An aspartate in a loop just past the end of a helix marked the site on the target, a (2Fe-2S) ferredoxin from Myxococcota. Beside it, helical stretches formed a surface of small and aliphatic residues with charged side chains around them. A 64-residue minibinder lay against this surface with its first helix.

Target sequence: MRRFQILVCDGPSCGITHESDRLVTLLKAGIAADPELKTRCHVAAFNCFGRCSEGPNVFVRPLAPNEKGEDEPREVSGLGFYPGMTEEKVATILERHAGEGTPVAEWVEEY

Starting binder sequence: SMKKAFYRVILISAAKGLSPEEQLKEALRLAKEDGLSKEEGYILYRKLFPDFSEEEILREVSQL

At the start, binder Y7 hydrogen-bonded to that aspartate, target D34. Binder F6, I10 and L11 met nonpolar target residues, while binder S1, K3 and the backbone of I12 made polar contacts with target glutamates.

Nothing was measured at the bench, and all structures and effects on binding came from computation. Each step edited the best design so far, called the template, and was compared with it. Edits always refer to binder positions.

## Step 1: K4N and A15F

Together, K4N and A15F were predicted to disfavor complex formation strongly, and the template stayed unchanged. In helix 1, binder K4 had only grazed target E88, A91, T92 and E95, and binder A15 had done the same at target R22, L26 and E87. The variant could not be placed reliably on the target, and neither edit could be blamed alone.

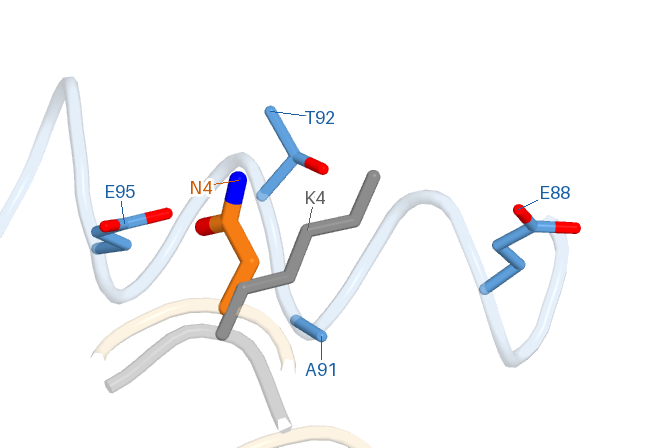
K4N laid onto the template's pose near target E88, A91, T92 and E95, with the old side chain gray, the new one orange and target residues blue. The close-ups each come from a single predicted structure, whose polar contacts are dashed; the text goes by what most predictions agree on, which may be fewer bonds.

## Step 2: F6M

The F6M variant was expected to lose affinity and was set aside. The ring of binder F6 had rested on target A33, whereas the methionine variant had no dependable pose. A broad, rigid ring may have covered the small alanine better than a flexible chain could.

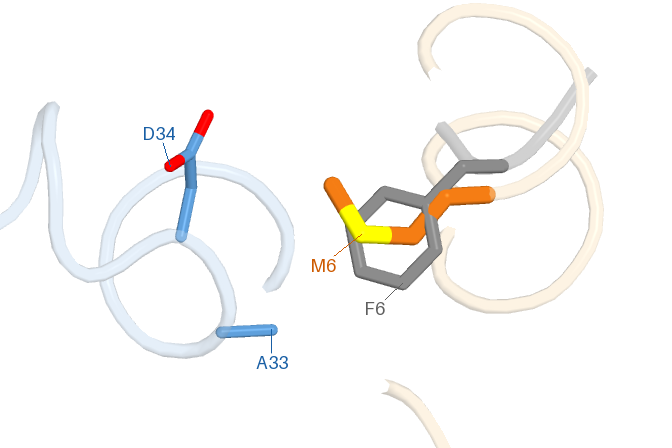
F6M beside target A33 and D34.

## Step 3: S1A

In the presence of S1A, modelled binding appeared diminished, so serine stayed. From the binder's N-terminal loop, S1 had hydrogen-bonded to target E95. Removing the hydroxyl plausibly cost that bond, although the new complex was too uncertain to confirm it.

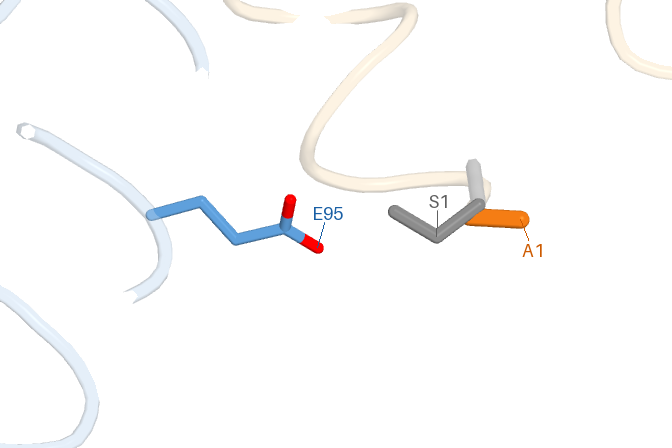
S1A beside target E95.

## Step 4: Y7T

With Y7T in place, predicted binding was far weaker than for the template, and the edit was dropped. Besides bonding to target D34, binder Y7 had nestled against it and target G30, L37, A91, L94 and E95, bridging both sides of the site. No trustworthy pose emerged with threonine, which kept a hydroxyl but was probably too short to do either job.

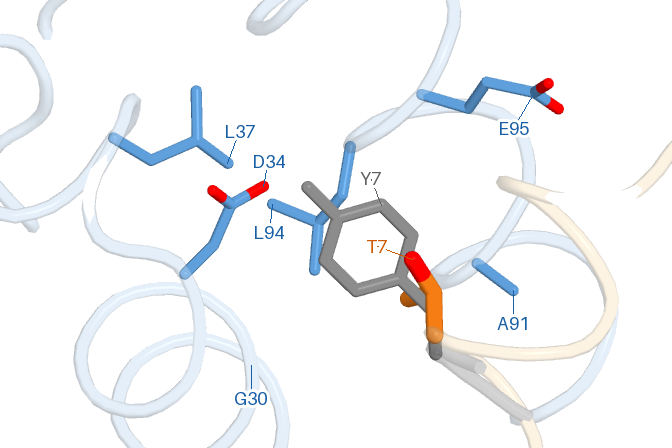
Y7T laid onto the template's pose among target G30, D34, L37, A91, L94 and E95.

## Step 5: Y7F

Built from the same template, the Y7F variant was computed to be much the weaker binder and was discarded. Phenylalanine retained the ring and lacked only the hydroxyl that had bonded to target D34. Its contacts could not be established, but so large a loss from so small a change suggested that the hydroxyl mattered greatly.

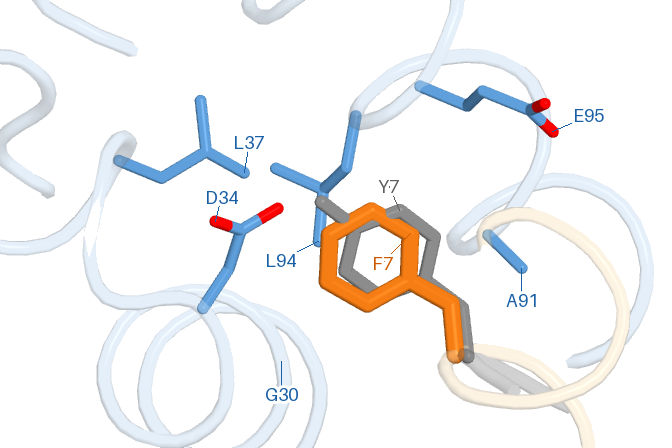
Y7F with target D34 and nearby G30, L37 and L94.

## Step 6: Y7I

Y7I was predicted to disfavor complex formation heavily, and tyrosine remained. The variant had no well-defined placement. Isoleucine offered a nonpolar surface for target L37 and L94, but neither a flat ring nor a donor for target D34, so hydrophobicity alone seemed insufficient.

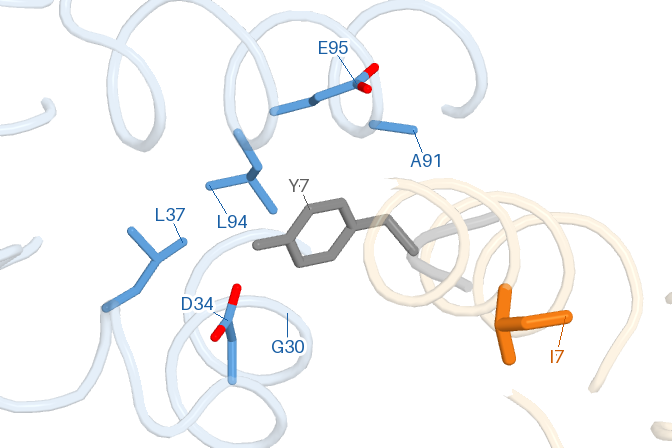
Y7I overlaid on the template's pose, with target G30, D34, L37 and L94.

## Step 7: L11I

The L11I variant was expected to gain a great deal of affinity, and it became the template. Binder I11 lay against target L26, V90 and A91, just as leucine had, while binder A15 now settled onto target L26. The unchanged partners at position 11 did not explain the size of the gain. Branching closer to the backbone may have let helix 1 sit more snugly.

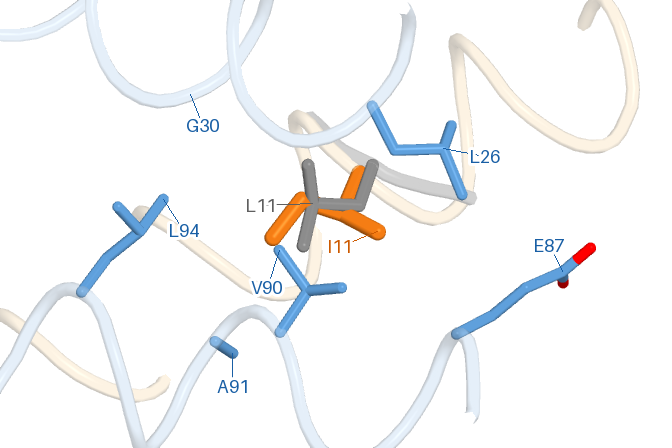
L11I among target L26, G30, V90, A91 and L94.

## Step 8: K4L

In the presence of K4L, modelled binding appeared enhanced, and the edit was carried forward with I11. Binder K4 had only brushed target A91 and E95, but leucine packed against both, and binder R8 also came to rest on target A91. Leucine probably suited the alanine methyl and the glutamate's methylene groups, since even a charged residue has a nonpolar stem.

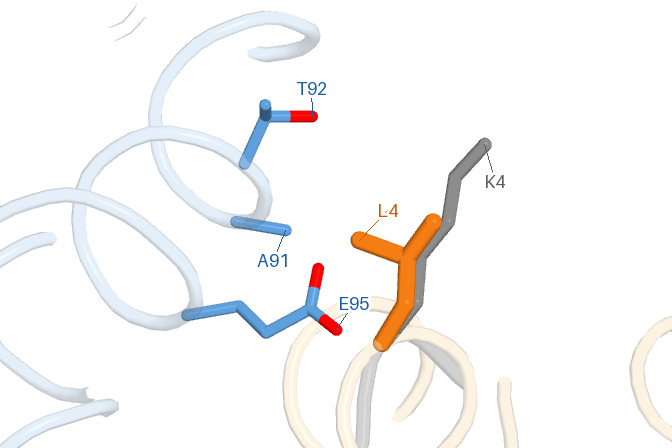
K4L facing target A91, T92 and E95.

## Step 9: A15Q

With A15Q in place, predicted binding was about the same as for the template, which kept its alanine. Binder A15 had touched target L26 and made a backbone hydrogen bond to target R22. Glutamine preserved the packing but bonded to target E87 instead, and the exchange of polar contacts apparently came out even.

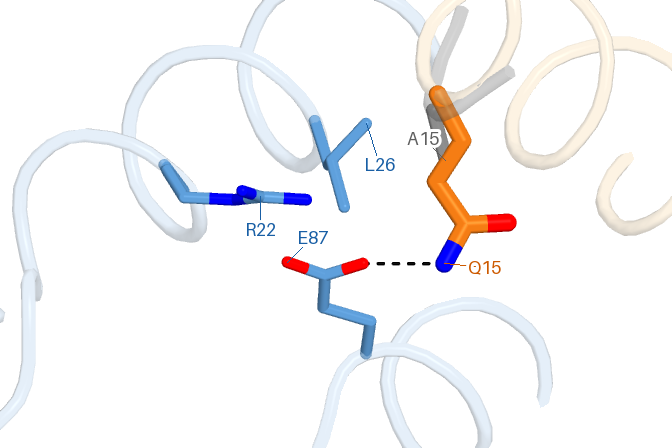
A15Q near target R22, L26 and E87.

## Step 10: Y7W and I10M

The variant carrying Y7W and I10M was computed to be by far the weaker binder and was not kept. Binder Y7 had held target D34, and binder I10 had covered target A29 and A33. No credible arrangement was found after the edits. Tryptophan may have been too bulky or methionine too flexible, but their effects could not be separated.

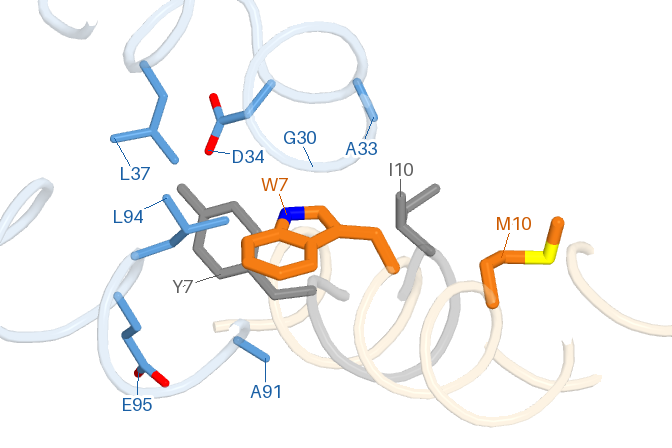
Y7W and I10M with target G30, A33, D34, L37 and L94.

## Step 11: I11E

I11E was predicted to disfavor complex formation severely, so isoleucine stayed. In this template, binder I11 sat on target L26 and V90. The variant's geometry was unresolved, but a carboxylate there would presumably have had to shed water with no compensation from these nonpolar partners.

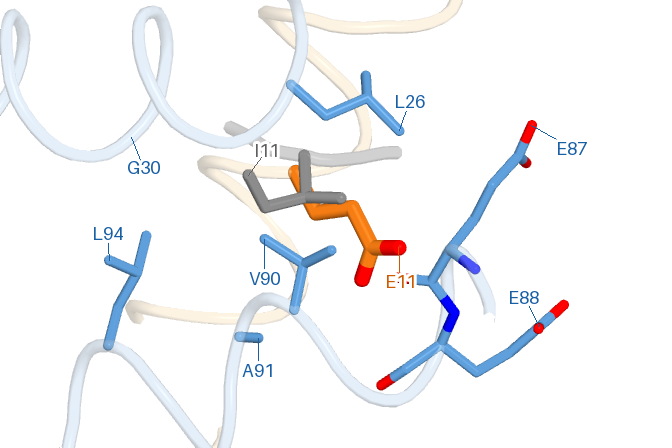
I11E laid onto the template's pose near target L26, E87, E88 and V90.

## Step 12: L58E

The L58E variant was expected to keep roughly the template's affinity and was not adopted. Binder position 58 lay in helix 4, where neither side chain made lasting contact with the target. The contrast with step 11 suggested that the cost of a new charge depended on its surroundings.

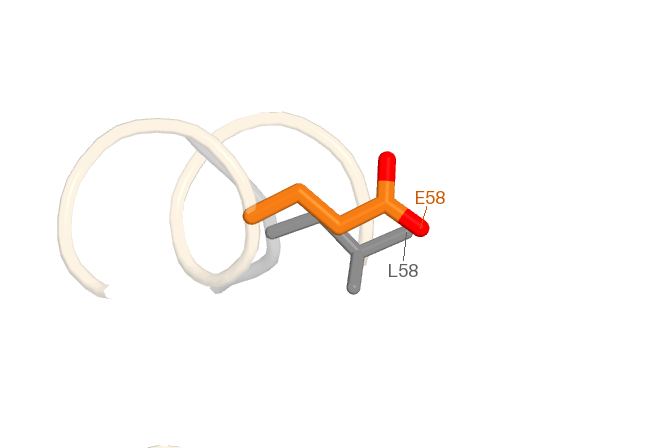
L58E, with no target residue close enough to be drawn.

## Step 13: I11M

In the presence of I11M, modelled binding appeared greatly diminished, and the template stood. Methionine retained target L26 and V90 and also reached target A91 and L94, but the binder shifted. Binder R8 lost target A91, and binder A15 lost both its backbone bond to target R22 and its contact with target L26. The longer chain seemed to gain local contacts at the expense of the seating of the whole helix.

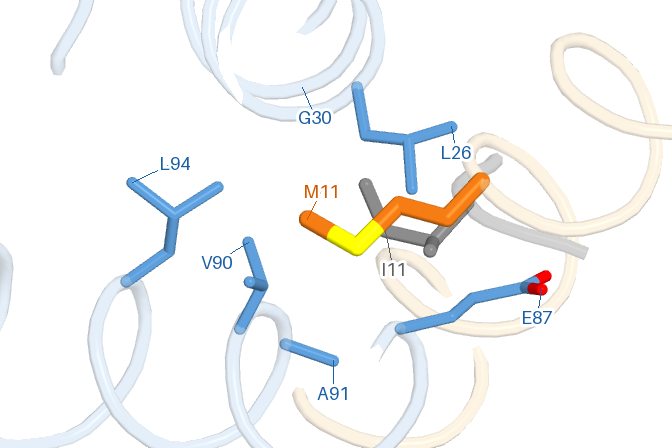
I11M among target L26, V90, A91 and L94.

## Step 14: K3M and A14V

With K3M and A14V in place, predicted binding was stronger than for the template, and both edits were carried forward. Binder K3 had formed salt bridges with target D34 and E36, whereas methionine merely skimmed target D34 and E95. Further along helix 1, binder A14 had scarcely reached target L26 and A29, whereas valine pressed against L26. Added nonpolar contact may have outweighed the lost salt bridges, but neither edit was tried alone.

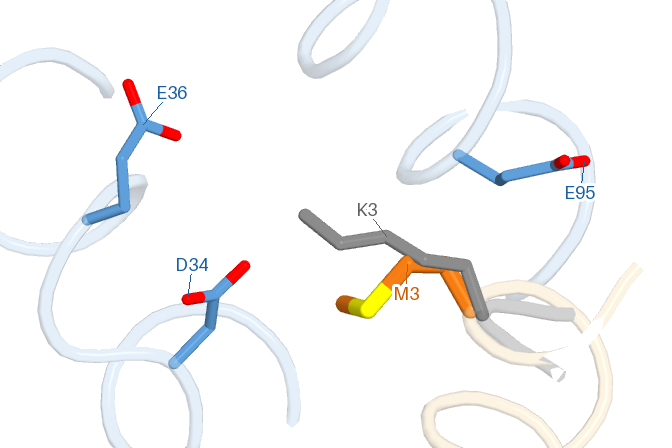
K3M near target D34, E36 and E95.

## Step 15: R8E

Built from the new template, the R8E variant was computed to be much the weaker binder and was set aside. Binder R8 had leaned on target A91, and the variant could not be positioned with any certainty. With target E87, E88 and E95 along that stretch, repulsion of the new negative charge was a reasonable explanation, as was lost packing.

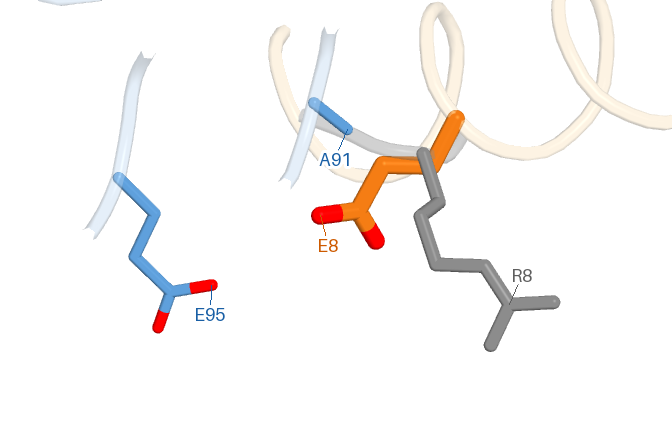
R8E beside target A91 and E95.

## Step 16: L4F and F6R

L4F with F6R was predicted to disfavor complex formation sharply, and neither was retained. Binder L4 had fitted against target A91, T92 and E95, and binder F6 against target A33 and D34. Crowding at position 4 or loss of the ring at position 6 could have contributed, but the paired edits and an uncertain pose left the cause open.

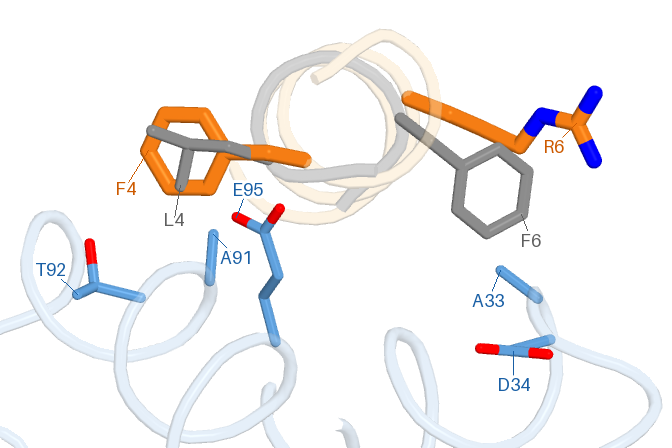
L4F and F6R with target A33, D34, A91, T92 and E95.

## Step 17: Y7Q

The Y7Q variant was expected to lose much of its affinity and was dropped. Glutamine could in principle have donated a hydrogen bond to target D34, but no reliable complex was obtained. It probably could not replace the rigid ring that had lain among target G30, L37 and L94 and held the donor in position.

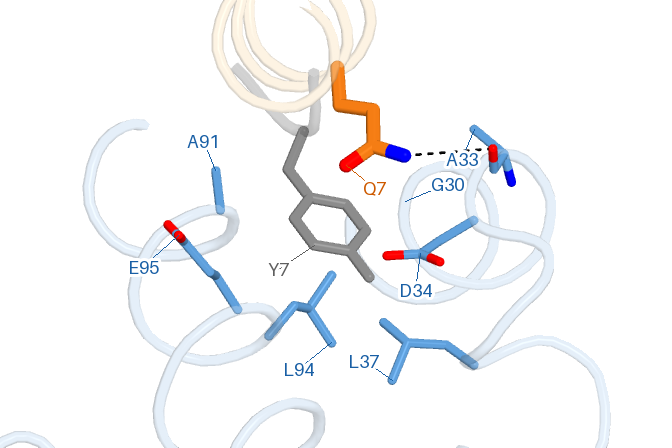
Y7Q among target G30, A33, D34, L37 and L94.

## Step 18: Y7A

In the presence of Y7A, modelled binding appeared far poorer, and the template was left as it was. The variant's placement was unclear, but a methyl group could hardly have bridged the site or reached target D34. Like the other replacements at binder position 7, this pointed to a need for ring and hydroxyl together.

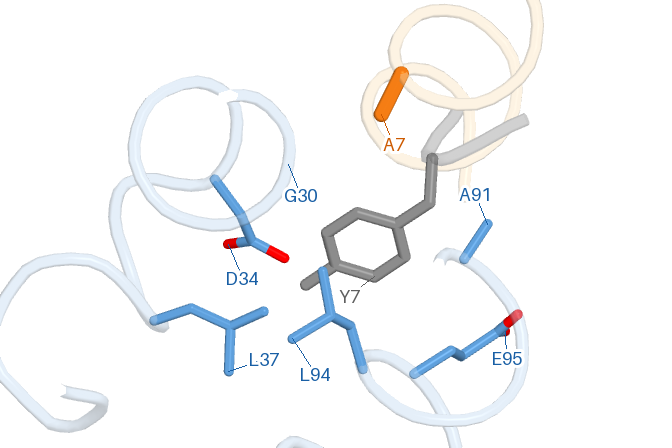
Y7A among target G30, D34, L37, A91, L94 and E95.

## The resulting design

The best design was the template from step 14, which carried K3M, K4L, L11I and A14V. It was predicted to bind far better than the start, and its interface was modelled with confidence.

Final binder sequence: SMMLAFYRVIIISVAKGLSPEEQLKEALRLAKEDGLSKEEGYILYRKLFPDFSEEEILREVSQL

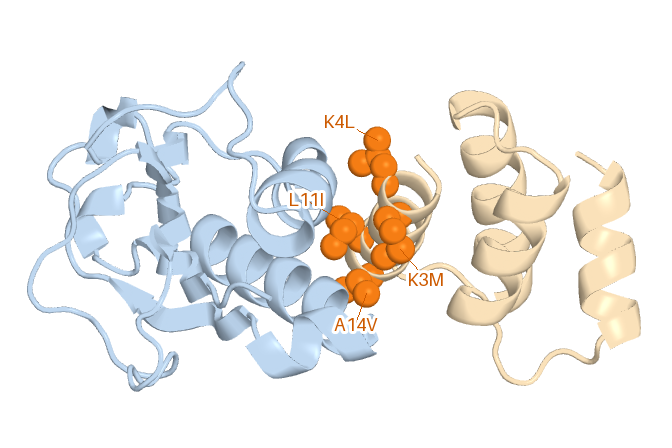
The whole final complex, with the target pale blue, the binder pale orange and the side chains that differ from the start as orange spheres.

## What the predictions favored

The predictions favored an interface carried by binder helix 1 and centered on tyrosine at position 7, with its ring spanning the site and its hydroxyl bonded to target D34. At binder position 11 they preferred isoleucine against target L26 and V90, well ahead of leucine, methionine or glutamate.

Around this core, they favored leucine at position 4 against target A91, T92 and E95, phenylalanine at 6 over target A33, serine at 1 for target E95, and arginine over glutamate at 8. Isoleucine at 10 covered target A29 and A33 but was never varied alone, and methionine at 3 and valine at 14 were supported only as a pair. Position 15 accepted alanine or glutamine.

The changes to avoid, by these predictions, were replacing the tyrosine, putting negative charge at binder position 8 or 11, and lengthening the side chain at 11, where extra local contact came with a displaced binder.